The binder covered a mostly helical surface of a DUF4274 domain-containing protein from Bacteroidota, where acidic and aromatic side chains lay beside a lysine-bearing helix. All structures and outcomes described here came from computation, and none was measured.

Target: MNPTVERIINQCNSKERLECVEKLDNEIDLYSLMENYNWDDGFEIPYTVVTHKKCDLGLALMLFWEFDEPQLYYENPQSEWLYSKYETKSEIKFKIEFCEQLINGIRNGEFKKGANEYDTGFFGEHLYFGDERKTKIRKLKTKRALEKYEEKFLKPCLAEK

Starting minibinder: MSEEEEKEAAREIAKGLILAAVDELIALSEGDPEMYADALKTKAEIEAVAASGLPLSSKVNQGKRRVKALKRRYVEP

Folding the sequences together gives this model.
């Protein structure tokens, strides 16, 4: 974790943190920030990240698959598991807006491939050519996931070979 | 025991369960060098976070995410 990301996570107050996140100027630092972000600190920073000009497809897919709320929202925007009685209206608003921006951005092709890679665990059978067990597992997982998720959420964002 | 003490105790239990889960994934990775390497890397990342000065809630949150990603990639959707 580079010093800039470490400072944002460990040293900034909430106002400083937001400003520092907005000033991040590369895709890798933005990914590192979210990889280390404490989910309990709310969704203002995640919303700022998903609307950031350096949020690429790899980061977007990581946010969708490694956080619970985007998957809950995708399945049911009214899911009781999205809400806590202890959350303020502002905190809930940022959570919902984060989920909407993330999901619509992936769905509409708004996030472009950049420096960040993310292997969703679906598709990409060609990566395992000659390994029948891994190929079968990946195909089965992809078939099951297509019952619930649109294809754009499942395709891995990997470097071309 | 106060509500906050109960939450902190639950987080300590969750931390232990996260470490046990990654050790179980390492054991399941027998004969799969890619999964083994990823599971070892995941464990090292969880241990580095655990040794940090971060709050216990952050350590648990990061550990849960890393184990979830590893399971989704190699075990189940």
């Amino acid at each position: 974790m580079n010093p800039t990301v470490e400072r944002i996570i460990n040293q900034c107050n909430s106002k400083e943190r937001l400003e520092c996140v907005e000033k991040l100027d590369n895709e890798i630092d933005l990914y590192s920030l979210m990889e280390n972000y404490n989910w309990d600190d709310g969704f203002e920073i995640p919303y700022t990240v998903v609307t950031h000009k350096k949020c690429d497809l790899g980061l977007a897919l990581m946010l969708f698959w490694e956080f619970d709320e985007p998957q809950l929202y995708y399945e049911n925007p009214q899911s009781e598991w999205l809400y806590s009685k202890y959350e303020t209206k502002s905190e809930i608003k940022f959570k919902i807006e984060f989920c909407e921006q993330l999901i619509n951005g992936i769905r509409n092709g708004e996030f472009k491939k950049g420096a960040n890679e993310y292997d969703t665990g679906f598709f990409g059978e060609h990566l395992y050519f000659g390994d029948e067990r891994k190929t079968k597992i990946r195909k089965l997982k992809t078939k099951r996931a297509l019952e619930k998720y649109e294809e754009k959420f499942l395709k891995p964002c990997l470097a071309e070979k | 025991m106060s509500e906050e003490e109960e939450k902190e105790a639950a987080r300590e239990i969750a931390k232990g369960l996260i470490l046990a889960a990654v050790d179980e994934l390492i054991a399941l990775s027998e004969g799969d060098p890619e999964m083994y390497a990823d599971a070892l890397k995941t464990k090292a990342e969880i241990e580095a976070v655990a040794a940090s000065g971060l709050p216990l809630s952050s350590k648990v949150n990061q550990g849960k995410r890393r184990v979830k990603a590893l399971k989704r990639r190699y075990v189940e959707p």

The 77-residue binder lay with its third helix across target N36, N38, W39, E66 and F122, while its D32 and E34 paired with target K134. All mutations were in the binder. Each mutant was built from and compared with the template, the best design up to that point.

## Mutant 1

In N61→Q/V75→L, N61 of the third helix had rested against target W39, and loop residue V75 had grazed target K141. With both mutations included, the binder was predicted to outbind the starting design, and it became the template. Q61 kept the W39 contact and added hydrogen bonds to target N38 and the W39 backbone, whereas L75 remained peripheral. Glutamine's longer reach may have helped, although neither mutation was tested alone.

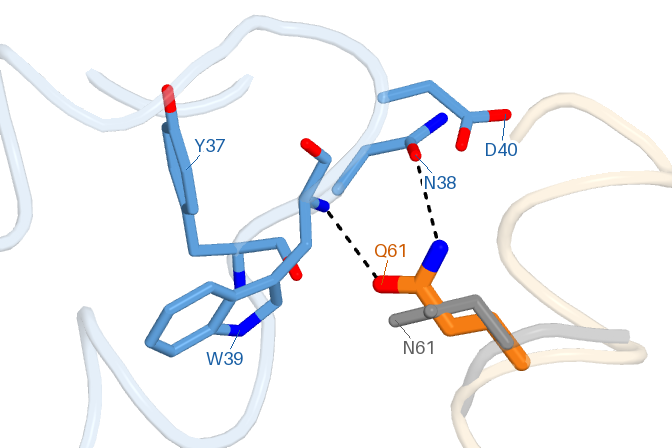
N61→Q near target N38 and W39, with the old side chain gray, the new one orange and target residues blue. Throughout, dashed lines are the polar contacts of just the one model drawn; only those that persist from model to model count as bonds in the text.

## Mutant 2

L54→Q/K68→A/A69→P/R72→F replaced a marginal loop contact and three third-helix residues. K68 had paired with target D68, and A69 had touched target E66. R72 had lain against target W65 and F122 and hydrogen-bonded to Y118 and the T120 backbone. All told, predicted binding was far weaker. No reliable pose emerged, plausibly because polar contacts were removed and proline disturbed the helix.

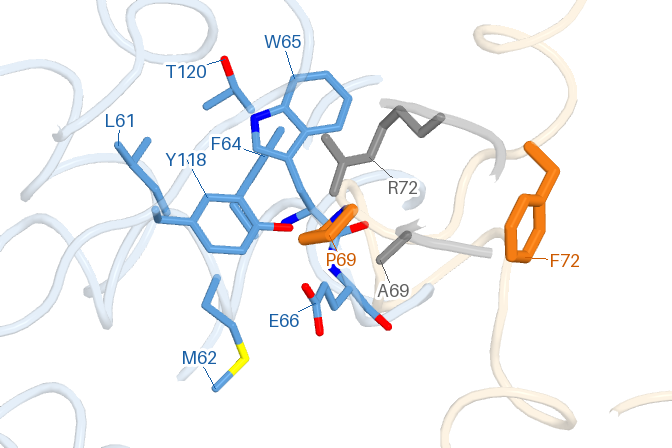
R72→F and A69→P, overlaid on the template pose, near target W65, E66 and Y118.

## Mutant 3

E76→L changed a loop residue near the C-terminus that had no persistent target contact. This mutant was computed to bind far less strongly than the template. It could not be placed reliably, a result the template's contacts did not explain.

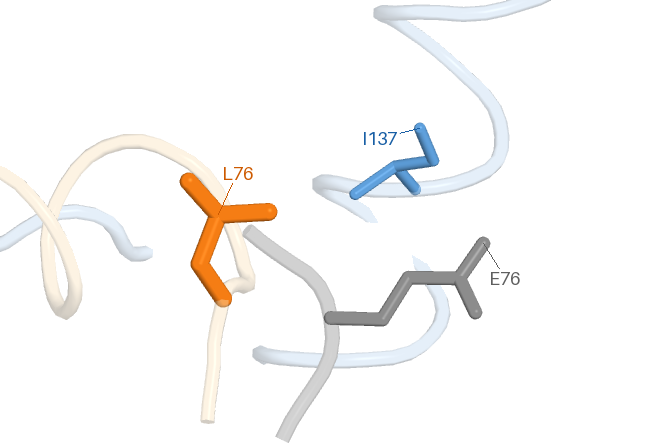
E76→L, overlaid on the template pose, near target I137.

## Mutant 4

S58→Q/R65→H/R66→H/K68→N altered the third helix. S58 had touched target N38, R66 had brushed target E35, and R65 and K68 had formed salt bridges with target E66 and D68. Following these mutations, the modelled complex showed severely impaired binding. Its pose was uncertain, perhaps because positive charge had been stripped from a helix facing acidic residues.

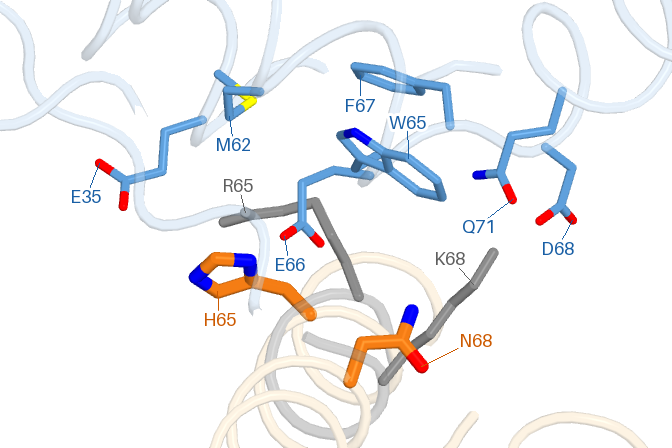
R65→H and K68→N near target E35, E66, F67 and D68.

## Mutant 5

In L54→S/Q62→R/E76→D, L54 had skimmed target I9 and N10, Q62 had hydrogen-bonded to the target N36 backbone, and E76 had lacked a regular partner. Predicted affinity stood far below the template's. R62 bonded to N36 and D76 paired with target R144, but S54 made no lasting contact. Binder R65 lost its salt bridge to target E66, and A69 its contact there, which may have outweighed the gains.

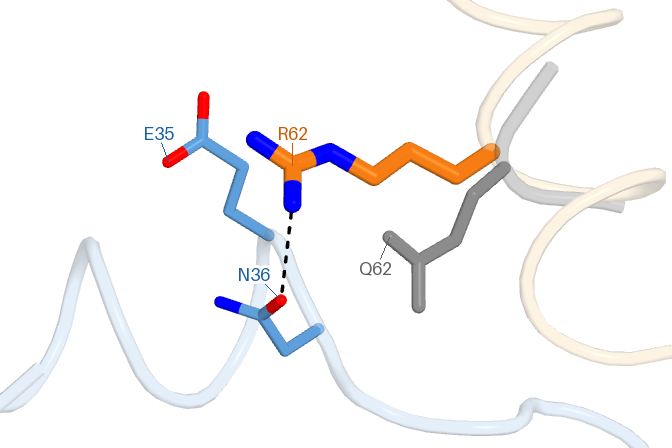
Q62→R near target E35 and N36.

## Mutant 6

R65→N replaced an arginine that had bonded to the target E35 backbone, paired with target E66 and lain against F67. The mutant was expected to bind far less avidly than the template. N65 retained only contact with E66, the binder shifted, and Q61 lost its hydrogen bonds. Arginine's length and charge apparently helped hold the helix in position.

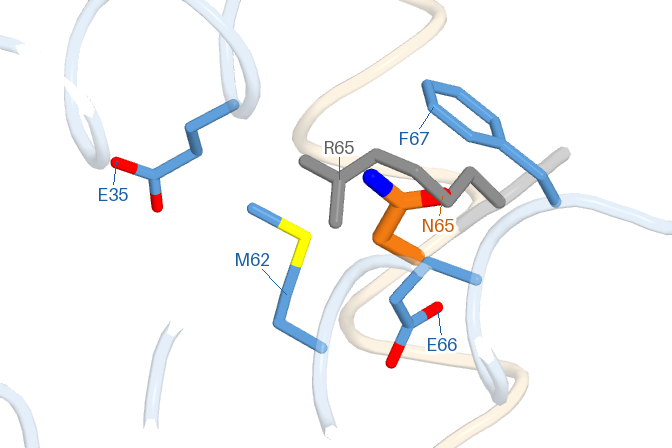
R65→N near target E35, E66 and F67.

## Mutant 7

G53→N/E76→L changed two loop residues, neither in sustained contact with the target. With this pair included, the binder was predicted to fall far short of the template. No dependable pose was found. Since E76→L alone had behaved likewise, the result said little about N53.

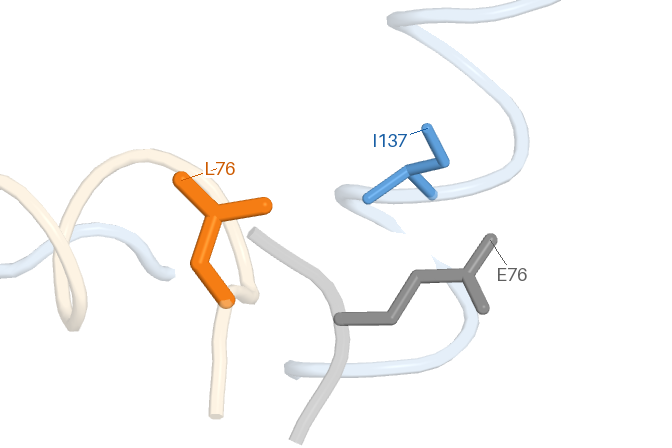
E76→L, overlaid on the template pose, near target I137.

## Mutant 8

D32→K reversed the charge of a loop residue that had formed a salt bridge with target K134. Overall, the mutant bound far more weakly in the model. K32 only brushed target R133, probably because these two basic target residues repelled a lysine.

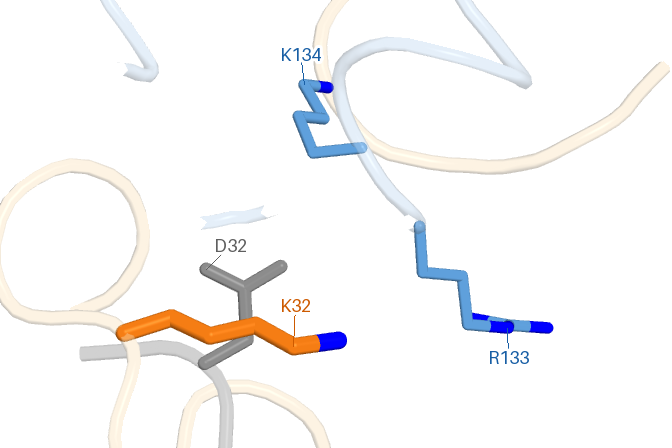
D32→K near target R133 and K134.

## Mutant 9

In E34→G/L75→K/E76→M, E34 of the second helix had touched target Y128 and paired with K134. L75 had grazed target K141, and E76 had no fixed partner. Computed binding was far weaker than the template's. The binder had no trustworthy placement; losing a salt bridge and adding lysine near K141 could both have contributed.

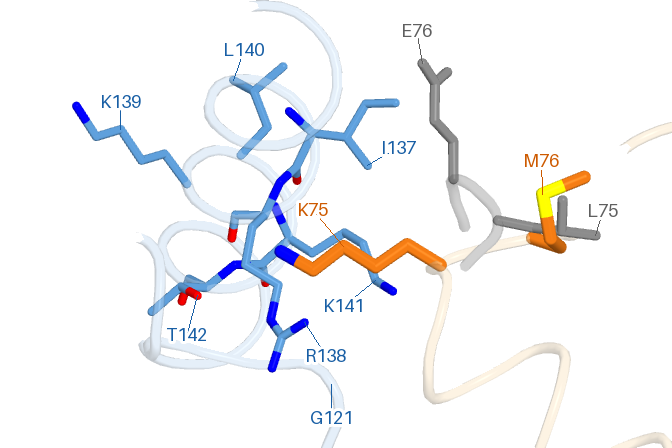
L75→K and E76→M, overlaid on the template pose, near target I137, L140 and K141.

## Mutant 10

E34→W put a bulky aromatic in place of the glutamate that had met target Y128 and K134. Following this mutation, the complex showed impaired predicted binding. W34 lay against target E125, H126 and F129 instead, and binder D32 also lost its salt bridge to K134. The new contacts apparently did not compensate for the lost charge pairing.

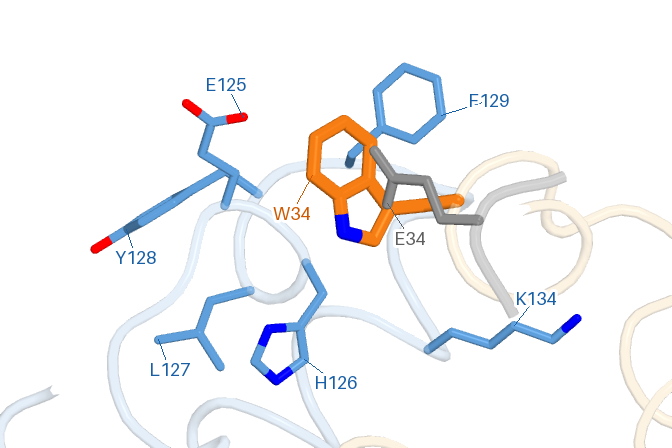
E34→W near target E125, H126, F129 and K134.

## Mutant 11

L54→Y/R72→D/Y74→F/E76→S combined changes at three peripheral positions with replacement of R72, which had engaged target W65, Y118, T120 and F122. Modelled affinity stood far below that of the template. No credible pose was obtained. A short, acidic aspartate was unlikely to reproduce arginine's contacts, though its effect was not isolated.

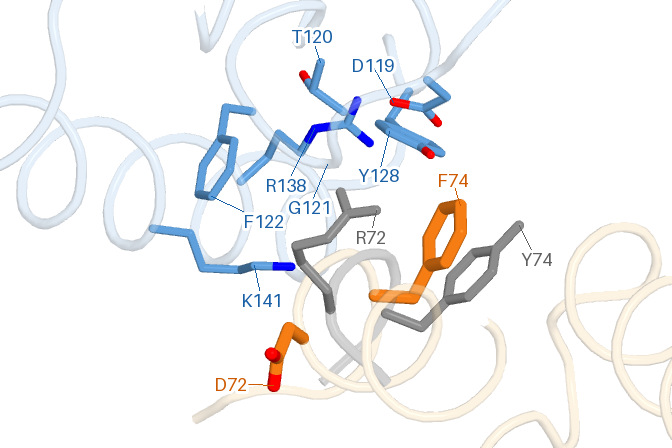
R72→D and Y74→F, overlaid on the template pose, near target T120, F122 and Y128.

## Mutant 12

In Y74→H/E76→L, Y74 of the third helix had lightly touched target Y128 and K141, while E76 had held no regular contact. The mutant was expected to bind much less avidly than the template. Its placement was unreliable, as with E76→L alone, so H74 could not be judged separately.

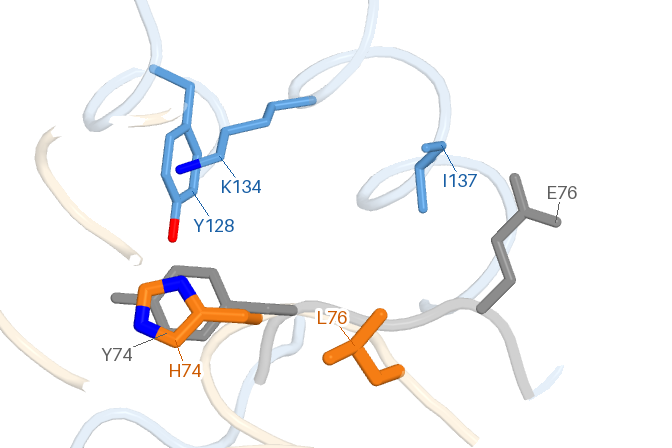
Y74→H and E76→L near target Y128, K134 and I137.

## Mutant 13

Q61→M/A69→H/R72→Y replaced Q61, bonded to target N38 and W39, the small A69 against target E66, and R72 between target W65 and F122. With these mutations included, the binder was predicted to underperform the template badly. Its pose was unresolved. Lost hydrogen bonds and crowding at position 69 were possible causes.

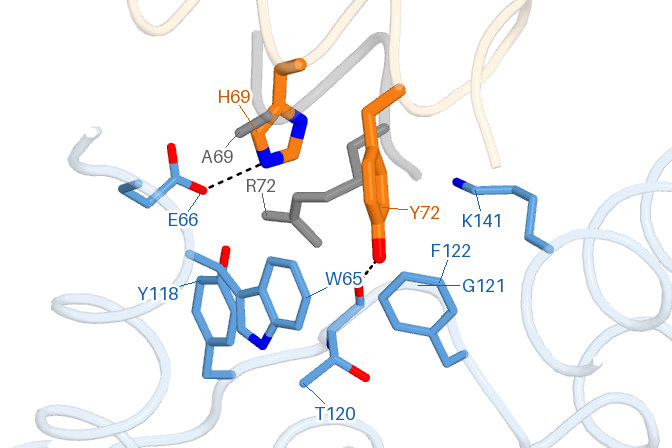
R72→Y and A69→H near target W65, E66, Y118 and F122.

## Mutant 14

D32→W/E34→W/R73→D replaced both acidic partners of target K134, along with R73, whose backbone had bonded to target K141. All told, predicted binding was weaker. W32 lay against target R133, K134 and I137, both tryptophans met target D131, and binder D38 took over pairing with K134. However, D73 sat close to the like-charged target D119 and Q61 lost its hydrogen bonds, which may have offset these gains.

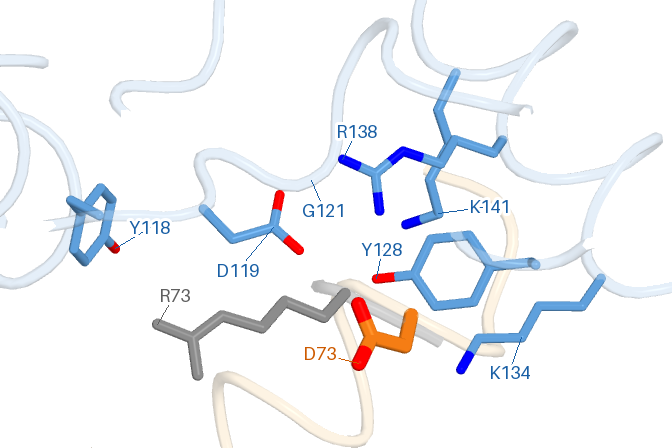
R73→D near target D119, K134 and K141.

## Mutant 15

E34→D shortened the acidic side chain that had contacted target Y128 and K134. The mutant was computed to bind more strongly than the template and replaced it. D34 kept both interactions despite lying near the acidic target D131, and binder R72 gained a hydrogen bond to the target W65 backbone. The shorter side chain may have let the binder settle better.

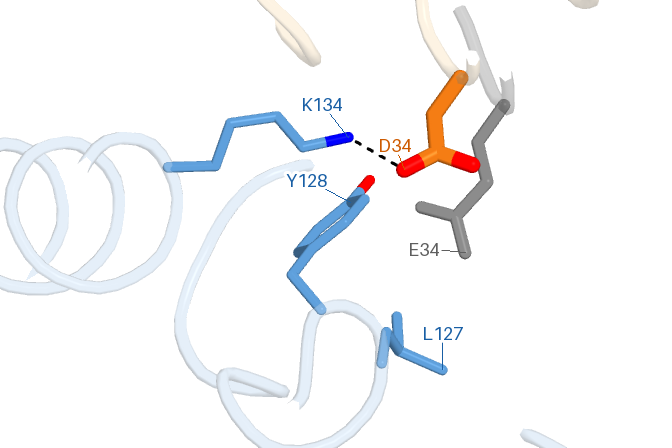
E34→D near target Y128 and K134.

## Mutant 16

In K15→R/G53→N/Q62→N/Y74→H, K15 of the first helix and G53 had made no lasting contact. Q62 had by now only skimmed target E35 and N36, and Y74 had grazed target Y128 and K141. Following these mutations, the modelled complex showed improved binding, and all four were carried forward.

N62 hydrogen-bonded to target N36 and the E35 backbone, and binder L54 settled against target M1, I9 and N36. N53 and H74 made only light contacts, and R15 no steady ones. The gains may have outweighed the loss of salt bridges from binder D34 and R73, but no single mutation could be credited.

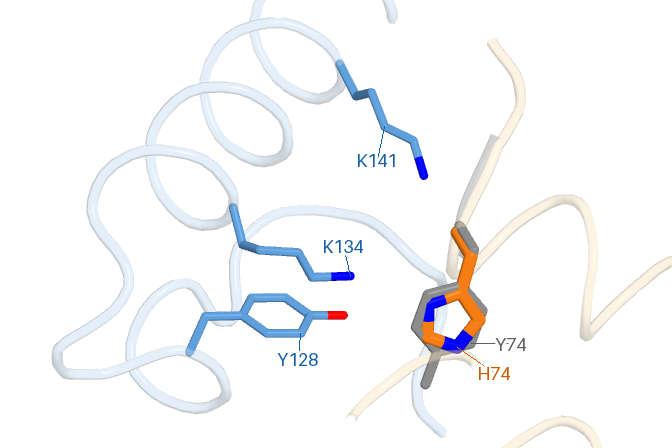
Y74→H near target Y128, K134 and K141.

## Mutant 17

In N53→D/S58→Q/Q61→N, N53 had brushed target E6 and N10, S58 had bonded to the target N36 backbone, and Q61 to target N38 and W39. Predicted affinity stood far below the template's. Q58 touched N38, but N61 hardly reached it, and D53 lay near the acidic E6. Charge repulsion and lost hydrogen bonds probably both mattered.

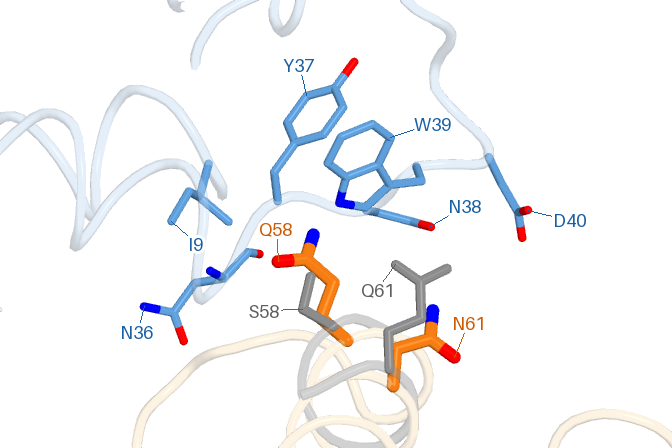
Q61→N and S58→Q near target N36, N38 and W39.

## Mutant 18

In I18→T/K59→Q/E76→L, I18 and K59, in the first and third helices, had no persistent target contact, and E76 had grazed target K141. The mutant was expected to bind more avidly than the template and replaced it. T18 and Q59 stayed off the interface, while L76 lay against target I137, L140 and K141, a largely nonpolar patch suited to leucine. Because E76→L had fared poorly on an earlier template, any benefit probably depended on the surrounding mutations.

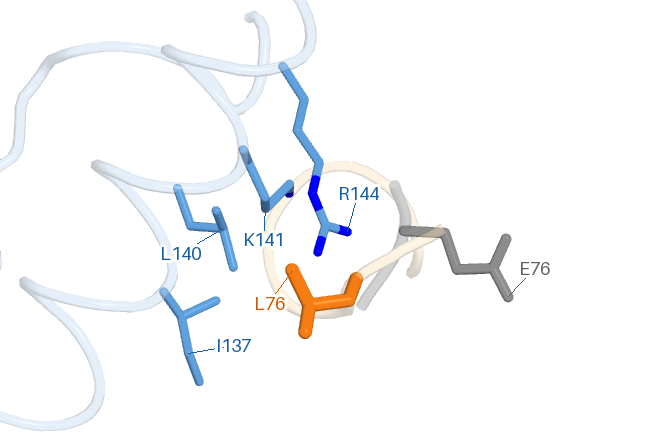
E76→L near target I137, L140, K141 and R144.

## Final design

Mutant 18 was the best design overall, with a confidently modelled interface and far better predicted binding than the starting design. It carried K15→R/I18→T/E34→D/G53→N/K59→Q/N61→Q/Q62→N/Y74→H/V75→L/E76→L.

Final sequence: MSEEEEKEAAREIARGLTLAAVDELIALSEGDPDMYADALKTKAEIEAVAASNLPLSSQVQNGKRRVKALKRRHLLP

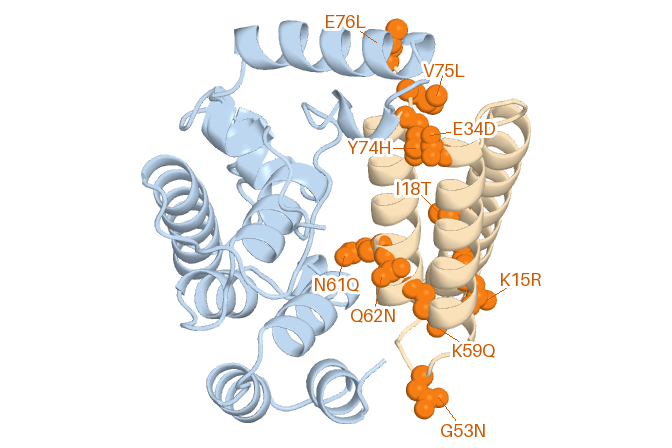
The final complex, with the target pale blue, the binder pale orange and side chains that differ from the start as orange spheres.

## Preferences of the target

The predictions favored a binder helix presenting long, basic side chains to the target's acidic and aromatic center: R65 at target E35, E66 and F67, K68 at target D68, and R72 among target W65, Y118 and F122, with a small A69 between them. Of these, only R65 was tested alone. Neutral amides at binder positions 61 and 62 suited target N36, N38 and W39, with glutamine's reach preferred at 61.

At the edges, the predictions favored aspartate at binder position 32, facing target R133 and K134, and at 34, beside target Y128. Leucine at 54 covered target M1 and I9, and leucine at 76 covered target I137 and L140, although the latter was favorable only in the final combination. The models disfavored lysine at 32, tryptophan at 34 and a short neutral residue at 65, as well as combinations that replaced R72 or placed acids beside target E6 or D119.